User: An arginine on a loop marks the binding site of my target, a DUF3168 domain-containing protein from Mycobacteriaceae.

Target sequence: MRVQADGARMIKDAYAGWLATAYPTCKAVLEGDADYQPVPDRQQLLVADDGGQLICEVLANPLIRVTAFAKDRTVARDIAAHAAGWIAENRPAGIARVKNVSALLVTKDRATGAYLASFTMPIIVRPTTTPIEEGD

Starting minibinder: SLSAAEQMLAELKAYFNDFLDEMDNNAKDVINDYEKKLSPEDVAAFTKEYKDLKQKYIDIYKSKGPSTDAQLDAIEDSMIAEMERLMNSYISN

Predicted complex (target, then binder):
């Protein structure tokens, strides 16, 4: 039995390391902060599995969506664009390949006024081996 | 002067117009990128398809007449999904 690896977490952890230097006020997350407030010195980079499971029988090829949240449109777009460029050239451990990154799409959240800049990328994740069968 | 209900409908219309302005900004950014990568004919085709998509959603807004944030969100989310599909049609080949 093939064990699904958590590609979104692998990507999020890689981004967290990179952001500490590149955008230190931006936090990588796997779930959006419901209390996020758009101020100049606080951004977040949300990494989510956006793939339909019906299309991908083998979970080694998830479609990952990456979304930058910021107060200003330019900041959100800049973080997302650099994240897209960085991940294409800095393959995280456990990720066999990062495939074509989509164009960016920017929207605005009416409730908070935050700008959201996102892209998607298909990735190939190496399966992980777990000792679940040993404990059977 | 406008009633409270008319003020709410006008506010939702203003939010939709702001959303369309952001979608126009997205289309401009995509066109600038495609001009570097695609033929002039493909760039012109994307530009026309976006214009048609925008007009389609202007017409959908008029037809549905949203009166709540949730109803407006559904329209905007549908346009976002179509825009993503349009953009993907030019890079998946």
């Amino acid at each position: 039995m093939r064990v699904q690896a958590d590609g979104a977490r692998m990507i999020k952890d890689a981004y967290a390391g990179w952001l500490a230097t590149a955008y230190p006020t931006c936090k990588a997350v796997l779930e959006g902060d419901a209390d996020y407030q758009p101020v100049p010195d606080r951004q977040q980079l949300l990494v989510a599995d956006d793939g339909g499971q019906l299309i991908c029988e083998v979970l080694a090829n998830p479609l990952i969506r990456v979304t930058a949240f910021a107060k200003d449109r330019t900041v959100a777009r800049d973080i997302a664009a650099h994240a897209a460029g960085w991940i294409a050239e800095n393959r995280p451990a456990g990720i066999a390949r990062v495939k074509n990154v989509s164009a960016l799409l920017v929207t605005k959240d009416r409730a908070t006024g935050a700008y959201l800049a996102s892209f998607t990328m298909p990735i190939i994740v190496r399966p992980t081996t777990t000792p679940i069968e040993e404990g059977d | 002067s406008l009633s409270a209900a008319e003020q709410m409908l006008a506010e939702l219309k203003a939010y939709f117009n702001d959303f369309l302005d952001e979608m126009d900004n997205n289309a401009k950014d995509v066109i600038n990128d495609y001009e570097k990568k695609l033929s002039p004919e493909d760039v012109a085709a994307f530009t026309k398809e976006y214009k048609d998509l925008k007009q389609k959603y202007i017409d959908i807004y008029k037809s549905k007449g949203p009166s709540t944030d949730a109803q407006l969100d559904a329209i905007e989310d549908s346009m976002i999904a179509e825009m993503e599909r349009l953009m993907n049609s030019y890079i998946s080949n």

How do they meet?

Expert: Every structure and outcome here is a computed prediction, with no binding measurement behind it. That arginine, the target's Arg110, pairs with Asp73 and Glu76 on binder helix 3. Binder helix 1 faces Arg73 and Arg77 on a target helix, and both binder helices lie against the target's loop and strand from Ser102 to Thr107.

User: What does D29A do to the starting design?

Expert: Predicted affinity decreases sharply. The binder's Asp29, on helix 1, forms salt bridges with the target's Arg73 and Arg77. Alanine has no charge to offer them, which may be why the variant cannot be placed reliably.

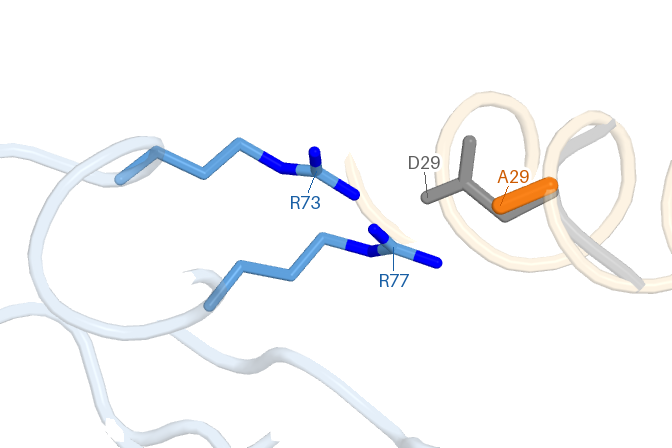
D29A overlaid on the earlier pose, with the old side chain gray, the new one orange, and target Arg73 and Arg77 blue. In every panel, a dashed line is a polar contact in that particular model; the text goes by what most predictions agree on, which may be fewer bonds.

User: And N26K, one turn back?

Expert: It ranks far worse. The binder's Asn26 rests against target Leu105 and Val106 and hydrogen-bonds to the Val106 backbone. With lysine, no dependable complex emerges. It is probably too long for that bond, and it brings positive charge toward an arginine-rich surface.

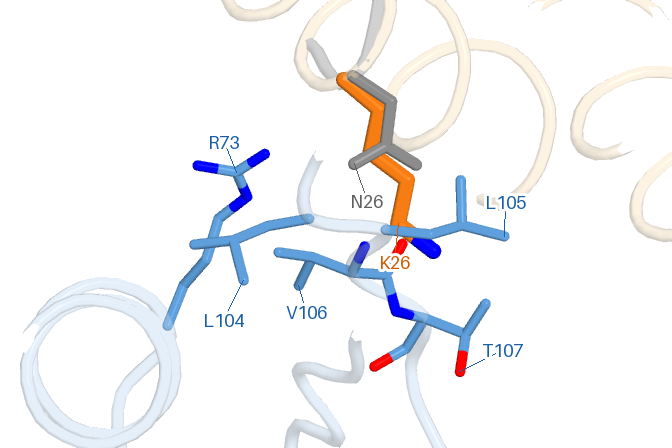
N26K on the earlier pose, beside target Leu105 and Val106.

User: What about D29E/E76Q/N88R/I91L?

Expert: The set is inferior by the score, and its docking is uncertain. It lengthens the binder's Asp29, neutralizes a partner of target Arg110, and alters helix 3 near target Ser102. No mutation can be singled out as the cause.

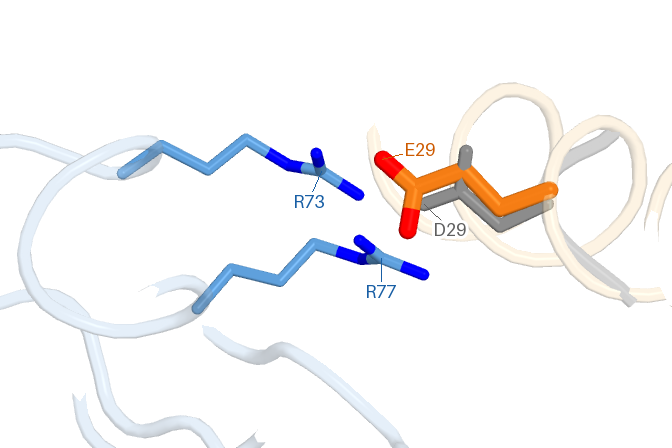
D29E on the earlier pose, with target Arg73 and Arg77.

User: How does E22F fare?

Expert: It is predicted to diminish binding greatly. Glu22, on binder helix 1, lies along target Arg73 and pairs with its charge. A ring can stack on arginine but cannot form a salt bridge, and here no clear binding mode results.

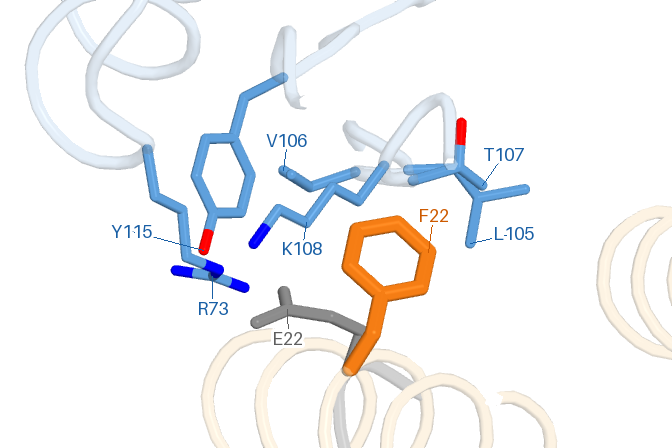
E22F on the earlier pose, near target Arg73, Val106 and Tyr115.

User: What happens with N26W?

Expert: Predicted affinity decreases steeply, and the binder's placement is unresolved. Both lysine and tryptophan fall short, suggesting that the target's Val106 backbone needs a compact hydrogen-bonding partner.

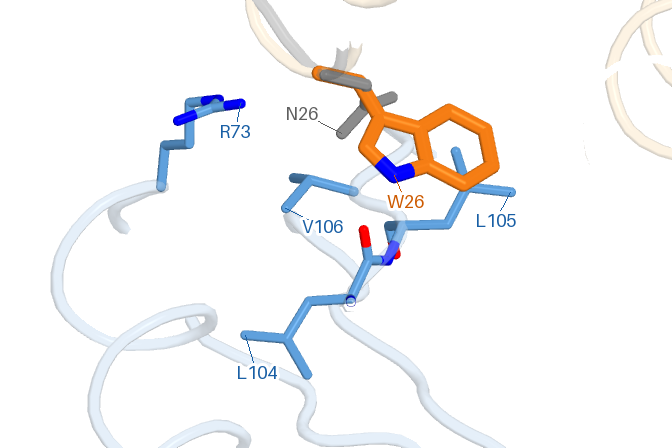
N26W on the earlier pose, against target Leu105 and Val106.

User: And D29P?

Expert: It is far inferior by the score, with no trustworthy interface. Like alanine, proline removes the acid facing target Arg73 and Arg77, and it may also distort helix 1.

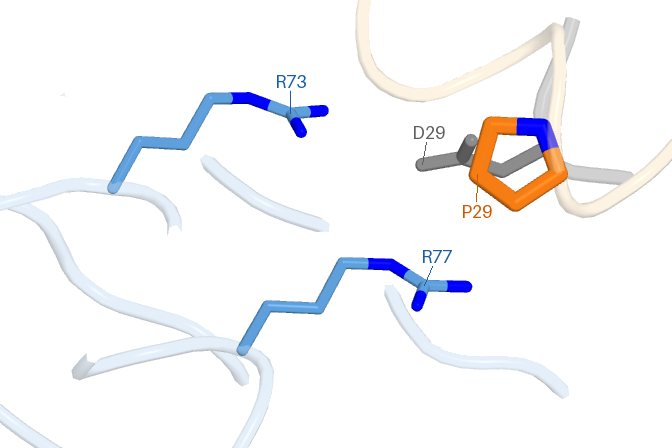
D29P on the earlier pose, facing target Arg73 and Arg77.

User: What does M83T do on helix 3?

Expert: It ranks worse. The binder's Met83 only grazes target Leu105, and the variant's position is uncertain, so contacts explain little. Threonine's weaker preference for helices might contribute.

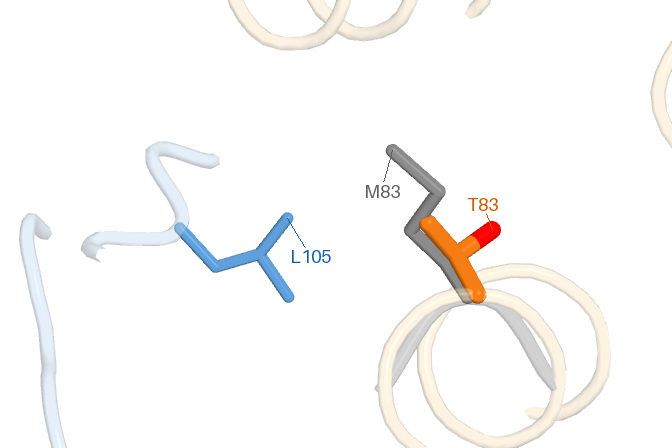
M83T on the earlier pose, near target Leu105.

User: How about V30Q on helix 1?

Expert: It is predicted to diminish binding. The binder's Val30 sits against the target's Ala103, a nonpolar spot that probably suits a polar amide poorly. The model is too unsure to show where glutamine goes.

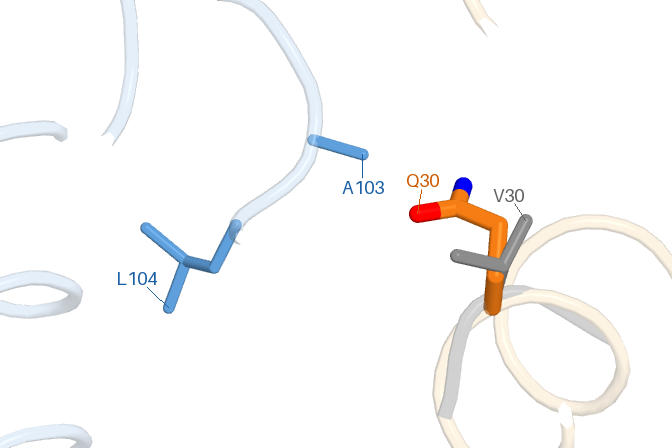
V30Q on the earlier pose, with target Ala103 and Leu104.

User: What comes of E22W?

Expert: Predicted affinity decreases, and the starting design remains the incumbent. Neither aromatic replacement of the binder's Glu22 yields a convincing complex, which points to the value of its salt bridge with target Arg73.

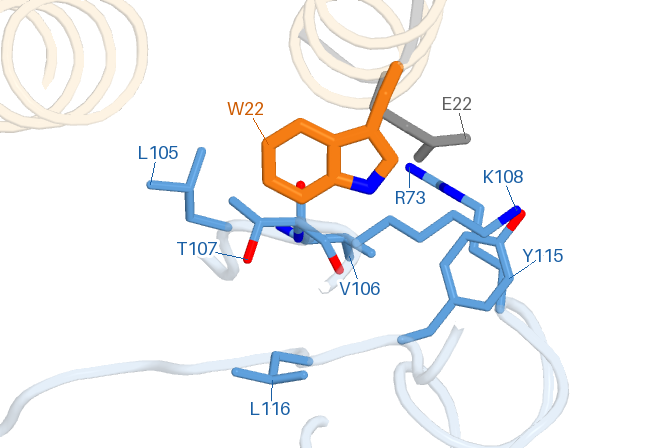
E22W on the earlier pose, near target Arg73, Val106 and Tyr115.

User: The next round is A10L/N25L/N32R/D69Y. How does it compare?

Expert: It ranks better and becomes the incumbent, with all four mutations carried forward. On binder helix 1, Asn25 only brushes target Arg73, whereas Leu25 settles against it. On helix 3, Tyr69 likewise lies against target Arg110, which Asp69 hardly reaches. Binder positions 10 and 32 make no lasting contact before or after. Added packing on the arginines is a plausible cause, though the mutations are not separated.

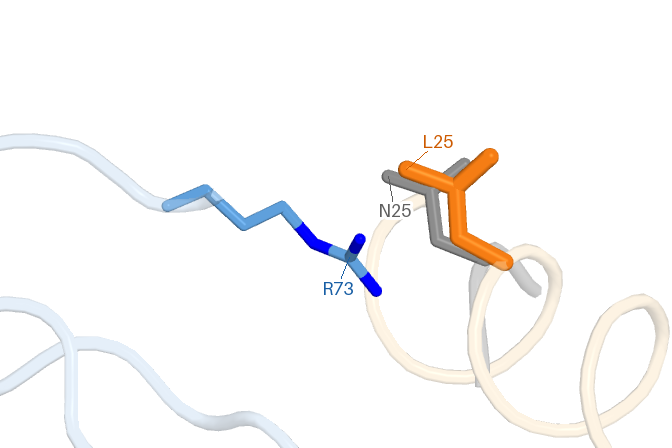
N25L beside target Arg73.

User: What does Y69W do from there?

Expert: Predicted affinity increases greatly, and Trp69 joins the incumbent. Both rings contact target Arg110, but the broader indole may cover its flat guanidinium group better. The interface also shifts. The binder's Met83 now meets target Leu105 as Met23 and Glu84 leave it, and the binder's Asn88 touches target Ser102 and hydrogen-bonds to the Ala103 backbone.

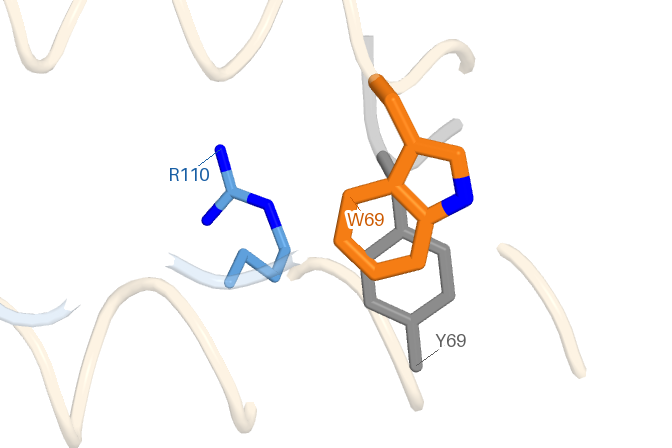
Y69W beside target Arg110.

User: And V30F?

Expert: It is predicted to boost binding, so it is kept. In the Trp69 design, the binder's Val30 no longer touches the target consistently, while phenylalanine reaches target Ala103. Taken with the glutamine result, this suggests the position benefits from a side chain that is both nonpolar and large.

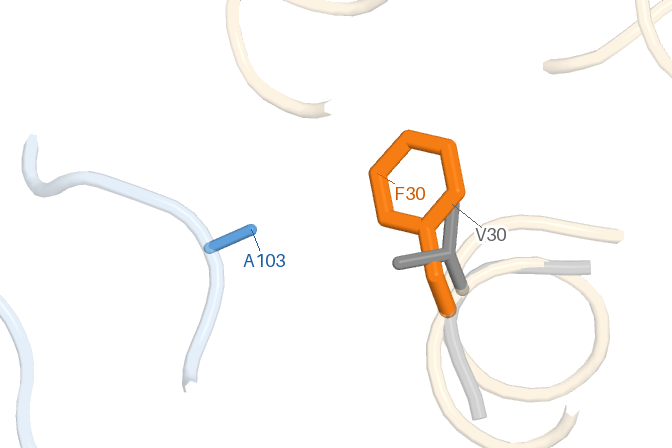
V30F next to target Ala103.

User: What about A81R?

Expert: It ranks about the same, and the incumbent stands. Neither alanine nor arginine at this helix 3 position engages the target steadily, which probably explains the tie.

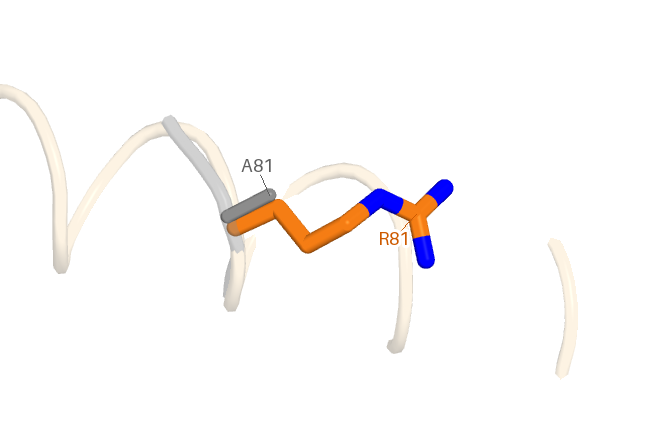
A81R, with no target residue close enough to draw.

User: How does L72F do?

Expert: Predicted affinity is essentially unchanged, so Leu72 stays on binder helix 3. By now it only skims target Arg110, and phenylalanine finds no regular contact. The binder's Glu76 also loses its salt bridge to Arg110, at no evident cost.

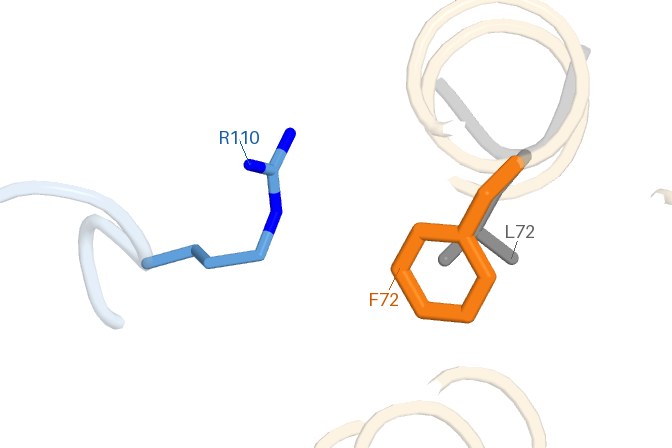
L72F near target Arg110.

User: And E22Q/D29A/D33Y/I91V?

Expert: This combination is far inferior by the score and is dropped. It strips binder helix 1 of Glu22, Asp29 and Asp33, the acids paired with the target's Arg73 and Arg77 patch, and shortens Ile91, which touches target Ala103. No reliable complex remains. Lost charge is the likely cause, since D29A alone is very costly in the starting design, but each mutation's share is unknown.

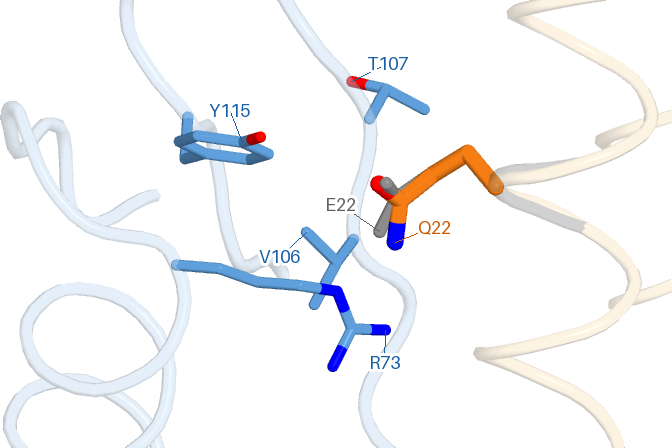
E22Q on the earlier pose, with target Arg73, Val106, Thr107 and Tyr115.

User: What does D33E change?

Expert: It scores about level with the incumbent and is not adopted. Glutamate keeps aspartate's salt bridge to target Arg77, so either length seems tolerated. The binder's Arg32 no longer sits near the like charge of Arg77, but its Tyr34 loses touch with target Ala103, and these effects may cancel.

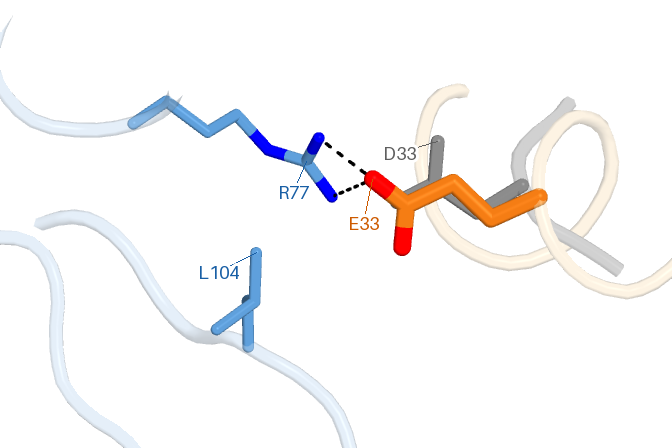
D33E with target Arg77 and Leu104.

User: Which design is best overall, and what does this target want?

Expert: The best carries A10L/N25L/V30F/N32R/D69W. It ranks far better than the start and has a confidently modelled interface.

Final sequence: SLSAAEQMLLELKAYFNDFLDEMDLNAKDFIRDYEKKLSPEDVAAFTKEYKDLKQKYIDIYKSKGPSTWAQLDAIEDSMIAEMERLMNSYISN

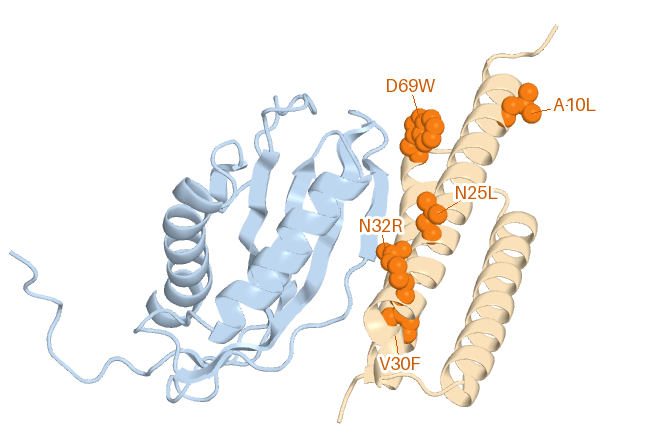
The final complex, with the target pale blue, the binder pale orange, and side chains that differ from the start as orange spheres.

The predictions favor a binder that meets the target's arginines with both charge and packing. On helix 1, that means acids at positions 22, 29 and 33 for target Arg73 and Arg77, with Leu25 alongside. On helix 3, it means a broad aromatic at 69 against target Arg110, which the binder's Tyr15, Asp73 and Glu76 also contact, while Glu84 pairs with target Arg65.

Along the target's Ser102 to Thr107 stretch, they favor compact amides at binder positions 26 and 88 for backbone hydrogen bonds. Hydrophobic packing surrounds these, from a large side chain at 30 and from Tyr34, Ile80, Met83, Met87 and Ile91.

They disfavor removing the acid at 22 or 29, a long or bulky residue at 26, glutamine at 30 and threonine at 83. Arginine at 81 and phenylalanine at 72, which make no steady contact, offer no predicted gain.